# Designing a minibinder for leucyl/phenylalanyl-tRNA--protein transferase

The target is leucyl/phenylalanyl-tRNA--protein transferase from Actinomycetota.

Target sequence: MGVGADLEPGTILSAYRHGIFPMGLGPRGGPPLGWWSPDPRGVLLPGDLHVSRSLLRSLRSLEIRHDTAFAEVVAGCAAPGRDGAWITPRIARAYQQLHDLGWAHSVEVWQDDQLVGGLYGLAIGRLFAAESKFHRATDASKAAVVGLVRALEEDDRPWLVDVQWRTDHLATLGVREVSRSAYLEMVASAVAEALPSRWRGTPHGGGAHVRECASGDGMVSPSHAR

Starting binder: GMEEVLKEFEELVKSGELTPEKLARLLSEGANTPEELFELVDRMQEIFKRFAGISKLSKEERKEIEEIFERAKKALENRDF

The two are predicted to dock like this:
């Protein structure tokens, strides 16, 4: 629990590399911050995703996009009718900044050109720390998880999705629990990998996904402490 | 663990040295799961109520502490990916 009292990109990224995430406990999500490292930790691992027949059917009418509406996804997760009160304006700004720098990403679920669900999180190497998801149509939040896994599997490389805690809902998708110590070993391995090819080239703002960044490998730019 | 955190919390309340920052640290150190956090907060609130009459904390400081308890419970209750 040695990370700082701020939500700057470097502080947040350092915390996630150490299996720690922040929550604001002060007014408007400001200080003081709580810094949490669950034990056991909820994770989704290669081979574990469960897609029911009904979810497969729902996917036929849903379109997955990546990084075209990050701010709208965060707003959807923070909406009053959702369990998103922890996503304050301060948190949203911090994650928008991380998105602009190429660290945070959205997986969006669209139907008839309307955003009907999605998720957002941090990609550090092949760790995806899944922060929150929402839906406005049946199965849309589960579809976002399917979209995330498909993106991670576009490269034939290991990956790790952090979901903090396993809930009964997440267990239906194949989320399991691991000890904190096992989680930290998995994180160390995952953060050393190159970014998924889909997220290389760090998009800036909404719209079409950008091409690869100048470094070309994704591991060098966002994960290096230079 | 939780028992060590609760002992430190009680001492900070009695001495008037409890701050929002110290409370946040104790909450983070004393619970590994949402269920443990709810238990920790409930037990801290009992200690806090028990020592209200001898606490050196001002009314404003006490209000800040109570609001942190509520935010911690809501944050973990609502932080469900």
């Amino acid at each position: 629990m040695g990370v700082g009292a701020d939500l700057e990109p470097g502080t947040i990224l350092s915390a996630y590399r150490h299996g720690i995430f922040p929550m604001g406990l002060g007014p408007r999500g400001g200080p003081p911050l709580g810094w949490w490292s669950p034990d056991p930790r909820g994770v989704l691992l290669p081979g574990d995703l469960h897609v029911s027949r009904s979810l497969l059917r729902s996917l036929r009418s849903l379109e997955i996009r990546h990084d075209t509406a990050f701010a709208e996804v965060v707003a959807g997760c923070a909406a009053p009718g959702r369990d998103g009160a922890w996503i304050t304006p301060r948190i949203a700004r911090a994650y928008q900044q991380l998105h602009d720098l190429g660290w945070a990403h959205s997986v969006e679920v669209w139907q008839d050109d309307q955003l009907v669900g999605g998720l957002y999180g941090l990609a550090i190497g092949r760790l995806f720390a899944a922060e929150s998801k929402f839906h406005r149509a049946t199965d849309a939040s589960k579809a976002a998880v399917v979209g995330l896994v498909r993106a991670l599997e576009e490269d034939d490389r290991p990956w790790l999705v952090d979901v903090q805690w396993r809930t009964d809902h997440l267990a239906t998708l194949g989320v399991r629990e691991v000890s904190r110590s096992a989680y930290l070993e998995m994180v160390a391995s995952a953060v050393a990998e190159a970014l998924p090819s889909r997220w290389r080239g760090t998009p800036h703002g909404g719209g079409a996904h950008v091409r690869e960044c100048a470094s070309g490998d994704g591991m060098v730019s966002p994960s290096h402490a230079r | 663990g939780m028992e060590e955190v609760l002992k430190e919390f009680e001492e900070l309340v009695k001495s008037g040295e409890l701050t929002p920052e110290k409370l946040a640290r104790l909450l983070s150190e004393g619970a590994n799961t949402p269920e443990e956090l709810f238990e920790l907060v409930d037990r801290m609130q009992e200690i806090f109520k028990r020592f209200a009459g001898i606490s050196k904390l001002s009314k404003e400081e006490r209000k800040e502490i109570e609001e942190i308890f509520e935010r911690a419970k809501k944050a973990l209750e609502n932080r469900d990916f």

All structures and outcomes here are computed predictions, untested by experiment.

## Helix 4 and the binder's tail

Problem: Binder Leu76, in helix 4, rests against target Met23 and Trp165, while binder Arg50 makes no lasting contact. What follows from Leu76 to Met with Arg50 to Lys?

Solution: The mutant ranks better and becomes the incumbent, the design on which further mutations are made. Met76 keeps both partners and adds target Trp36, which binder Ser28 stops touching. Methionine's flexible reach may help, though neither mutation is tested alone.

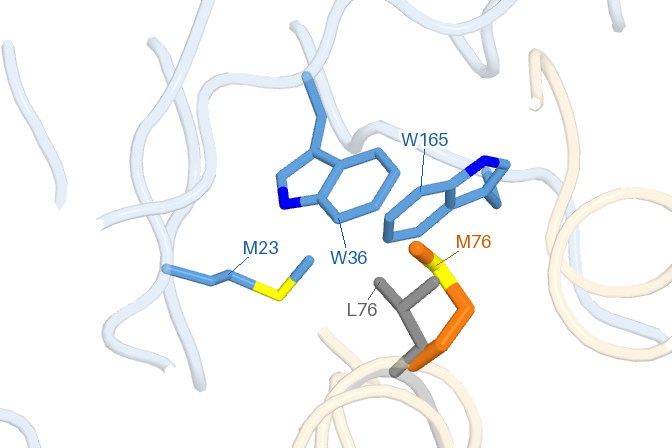
Leu76 to Met, old side chain in gray and new in orange, with target Met23, Trp36 and Trp165 in blue. Each close-up shows one of several predicted models, with close polar atoms joined by dashes; some don't hold up in repeat predictions, and the text doesn't count them.

Problem: Binder Arg79 forms a salt bridge with target Glu131, and the binder's terminal Phe81 nestles among target Leu119, Val145, Val163 and Leu170. How do Arg79 to Tyr and Phe81 to Trp fare?

Solution: The calculation disfavors them. Tyr79 holds no stable contact, and Trp81 loses target Leu119 and Leu170 despite a new hydrogen bond to target Ala130's backbone. Lost charge pairing and poorer pocket fit could both contribute.

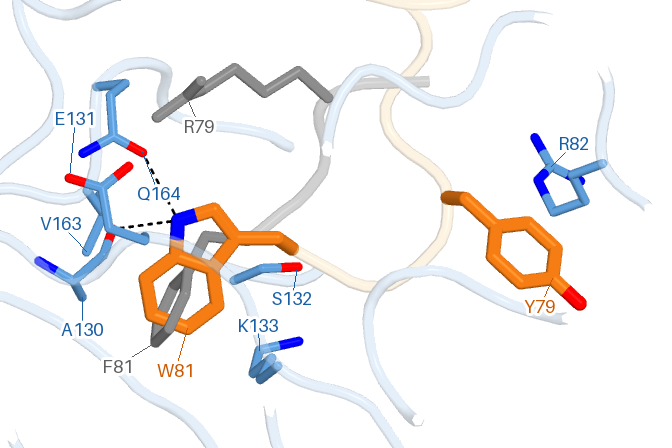
Arg79 to Tyr and Phe81 to Trp, near target Ala130, Glu131 and Val163.

Problem: Binder Leu37, in helix 3, touches target Trp36. What if Leu37 to Pro accompanies Phe81 to Asp in the pocket?

Solution: This ranks far worse, with no reliable placement of the binder. Proline may disrupt the helix, and burying a charge among hydrophobic residues is usually costly.

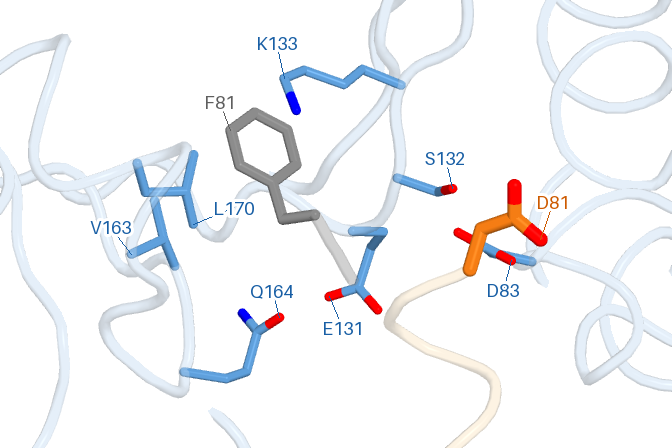
Phe81 to Asp, overlaid on the incumbent's pose, near target Lys133, Val163 and Leu170.

Problem: Binder Met76 meets target Met23, Trp36 and Trp165, and binder Asn78 meets target Asp83. What about Met76 to Tyr with Asn78 to His?

Solution: The pair is expected to hurt. Yet Tyr76 keeps the same partners and His78 adds a hydrogen bond to target Asp83, so the contacts leave the result unexplained.

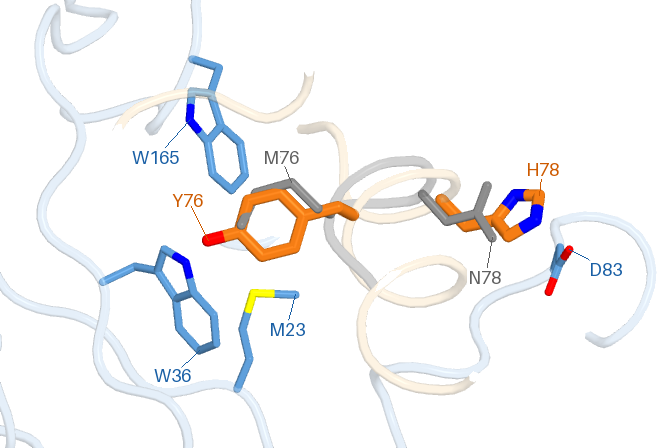
Met76 to Tyr and Asn78 to His, with target Met23, Trp36, Asp83 and Trp165.

## Helix 2 and its neighbors

Problem: Binder Pro20, in helix 2, lies against target Pro32, and the binder's loop residue Asn32 hydrogen-bonds to target Asp39 and Arg180. What do Pro20 to Tyr and Asn32 to Trp do?

Solution: They are predicted to be very damaging, and the model finds no convincing complex. The bulky rings may crowd these sites or disrupt the loop's hydrogen bonds.

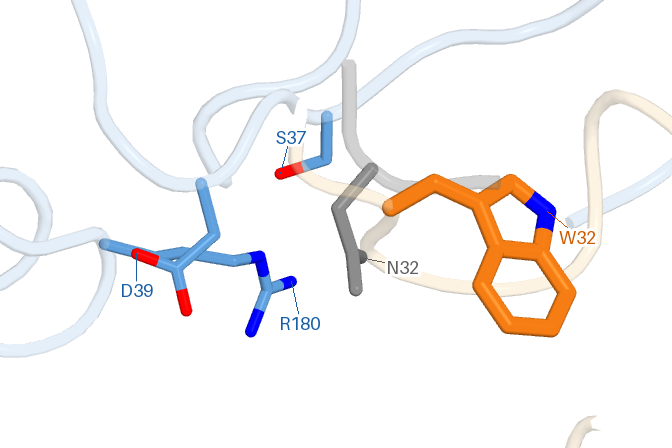
Asn32 to Trp, beside target Ser37, Asp39 and Arg180.

Problem: Binder Ser28 hydrogen-bonds to target Trp35's backbone. Binder Leu27 grazes target Leu25 and Trp36, and binder Asp80 brushes target Thr167. How do Leu27 to Lys, Ser28 to Asn and Asp80 to Leu rank together?

Solution: Far worse than the incumbent. The binder's position becomes uncertain, perhaps because Lys27 brings charge to a hydrophobic patch.

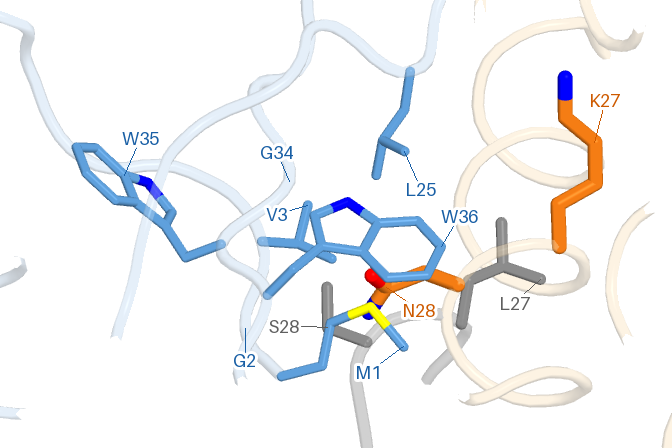
Leu27 to Lys and Ser28 to Asn, near target Leu25, Trp35 and Trp36.

Problem: Binder Leu27 and Met76 both border target Trp36, the former only lightly. What comes of Leu27 to Val with Met76 to Asp?

Solution: By the model, this mutant is much less likely to bind, and no dependable arrangement emerges. Aspartate probably suits methionine's nonpolar surroundings poorly, though valine may also contribute.

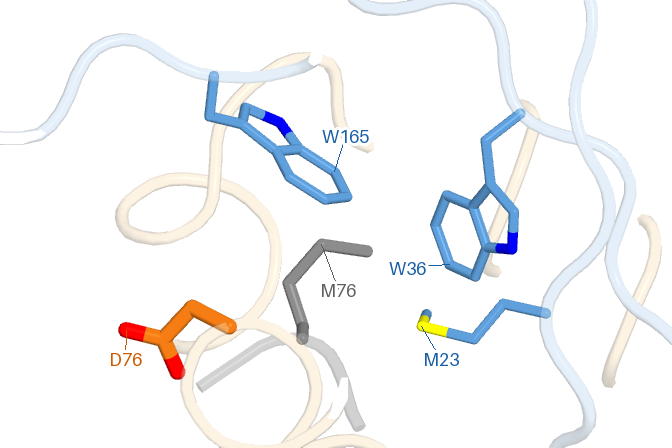
Met76 to Asp, among target Met23, Trp36 and Trp165.

Problem: With binder Ser28 bonded to target Trp35's backbone and binder Asp80 skimming target Thr167, what is the effect of Ser28 to Asp and Asp80 to Ile?

Solution: The mutant ranks worse. Asp28 keeps a backbone bond and adds target Gly34, while Ile80 remains peripheral. The cost may lie elsewhere: binder Ile68 loses target Leu25, and binder Asn78 loses target Asp83.

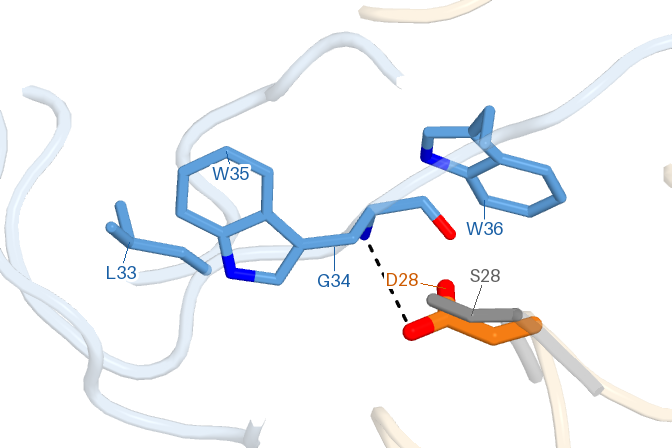
Ser28 to Asp, alongside target Gly34, Trp35 and Trp36.

Problem: In the binder, Leu27 skirts target Leu25, Asn32 bonds to target Asp39 and Arg180, and Phe81 fills the pocket. What happens with Leu27 to Ser, Asn32 to Thr and Phe81 to His?

Solution: The calculation strongly disfavors the combination and cannot place the binder with confidence. Making two hydrophobic positions more polar is a plausible cause.

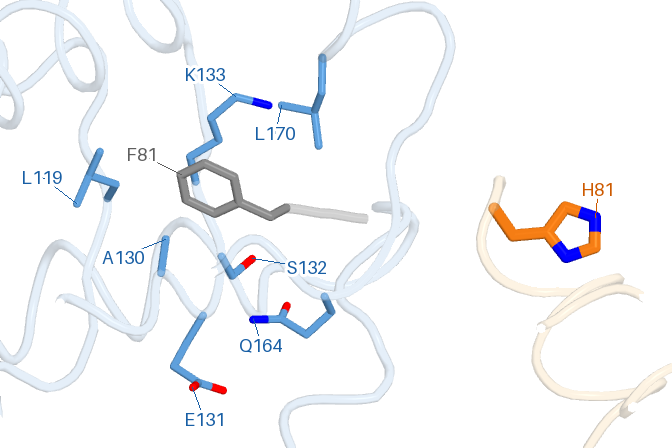
Phe81 to His, overlaid on the incumbent's pose, near target Leu119, Lys133 and Leu170.

Problem: On helix 4, binder Ile68 touches target Leu25 and Pro32. Binder Arg79 pairs with target Glu131 and lies along target Phe21, Met23, Trp86 and Trp165. How do Ile68 to Val and Arg79 to Leu compare?

Solution: They are predicted to be damaging. Val68 loses target Pro32, and Leu79 only grazes the target. Like tyrosine, leucine cannot replace the salt bridge, which likely matters.

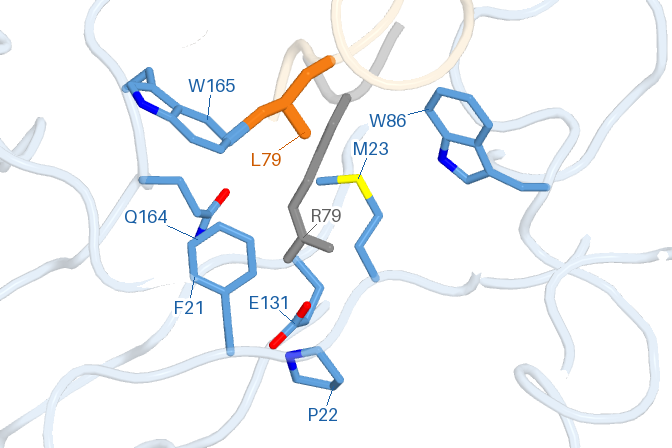
Arg79 to Leu, with target Phe21, Met23, Trp86 and Glu131.

Problem: Binder Leu27 and Ala72 both lightly touch target Leu25. What about Leu27 to Arg with Ala72 to Gln?

Solution: These are expected to hurt badly, and no trustworthy complex results. Long polar side chains may fit poorly beside the target's leucine.

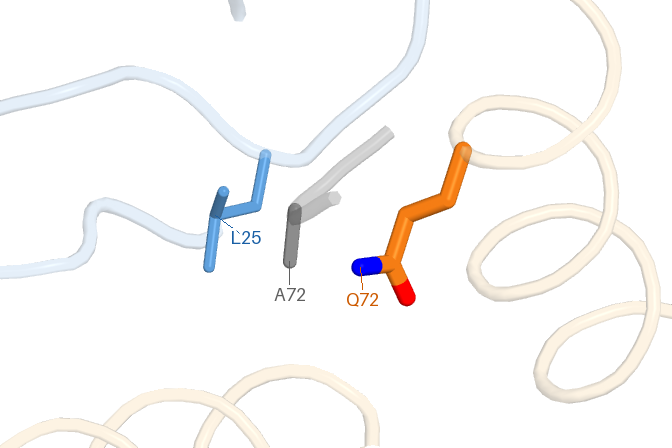
Ala72 to Gln, overlaid on the incumbent's pose, beside target Leu25.

## The target loops along helix 4

Problem: Binder Arg71 hydrogen-bonds to target Leu25's backbone and leans on target Gly26 and Pro27. Binder Asp80 scarcely reaches target Thr167. What follows from Arg71 to Asn and Asp80 to Leu?

Solution: The mutant ranks far better and becomes the incumbent. Leu80 settles against target Trp165 and Thr167, Asn71 gives up target Leu25, and binder Asn32 and Asn78 gain hydrogen bonds to target Trp165 and Gly84, respectively. Added hydrophobic packing may help, but Leu80 also appears in an earlier, strongly disfavored mutant, so context matters.

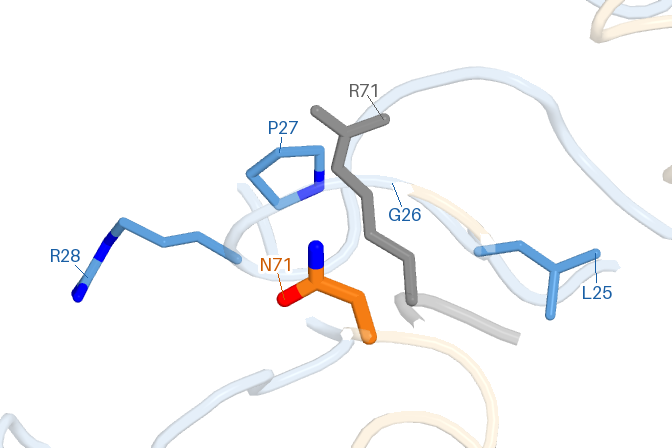
Arg71 to Asn, beside target Leu25, Gly26 and Pro27.

Problem: Binder Lys74 touches target Asp83, while binder Gln45 and Arg62 have no persistent target partners. How do Gln45 to Lys, Arg62 to Ile and Lys74 to Arg fare?

Solution: The calculation favors them, and all three join the incumbent. Arg74 forms a salt bridge with target Asp83 and rests on target Trp86, although binder Asn71 loses its contacts. Arginine's flat, charged tip plausibly suits both partners, but the other mutations may contribute.

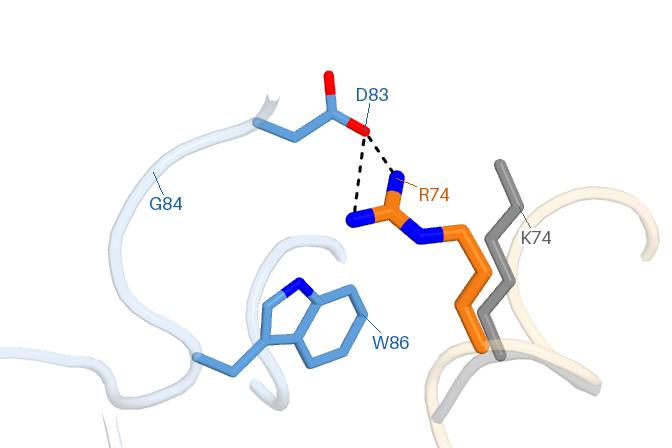
Lys74 to Arg, with target Asp83, Gly84 and Trp86.

Problem: Binder Arg74 now engages target Asp83 and Trp86, and binder Pro20 still meets target Pro32. What do Pro20 to Asp and Arg74 to Ile do?

Solution: By the model, binding becomes less likely. Asp20 retains its neighbor, but Ile74 contacts only target Gly84, suggesting that the salt bridge is useful.

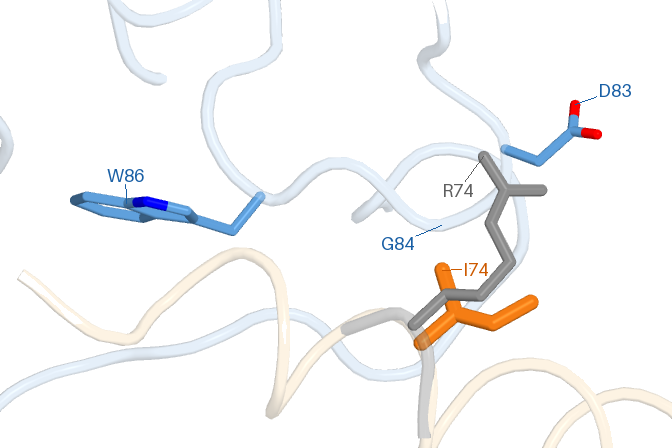
Arg74 to Ile, with target Asp83, Gly84 and Trp86.

Problem: The binder's loop residue Ala31 brushes target Trp36, and binder Asn78 sits against target Trp86. How do Ala31 to Ile and Asn78 to Trp rank?

Solution: Far worse. Ile31 presses on target Trp36, and Trp78 adds target Ala78, Ala79 and Ala85. However, binder Asn32 loses its bond to target Arg180 and trades its backbone pairing with target Asp39 for a different hydrogen bond. The extra bulk may displace that loop.

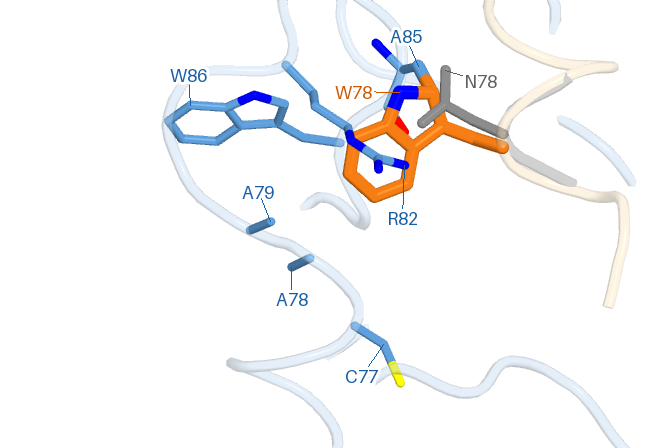
Binder Asn78 to Trp, near target Ala78, Ala79, Ala85 and Trp86.

## The whole interface

The best design ranks far better than the start and has a confidently predicted interface. It carries Gln45 to Lys, Arg50 to Lys, Arg62 to Ile, Arg71 to Asn, Lys74 to Arg, Leu76 to Met and Asp80 to Leu.

Final binder: GMEEVLKEFEELVKSGELTPEKLARLLSEGANTPEELFELVDRMKEIFKKFAGISKLSKEEIKEIEEIFENAKRAMENRLF

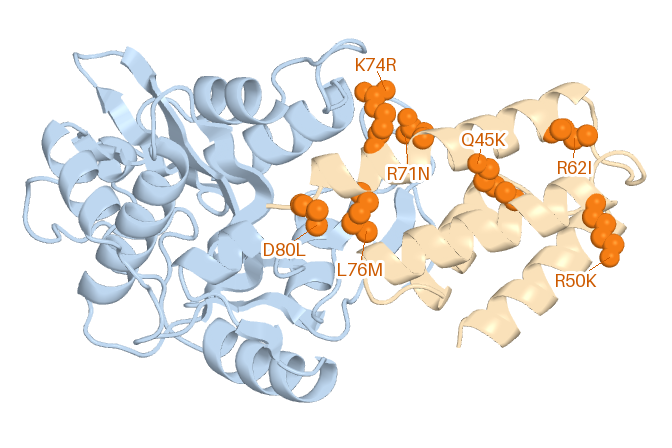
The final complex, with the target pale blue, the binder pale orange and side chains that differ from the start as orange spheres.

Because mutations come in groups, individual preferences are inferences. The predictions favor a binder with Phe81 in the hydrophobic pocket, Met76 and Leu80 against target Trp165, and Leu27 beside target Leu25. They also favor arginines at binder positions 74 and 79, paired with target Asp83 and Glu131, and binder Asn32 bonded to target Asp39 and Arg180. They disfavor removing those arginines, putting charge at binder positions 27, 76 or 81, introducing proline at 37, and adding bulk at 31, 32 or 78.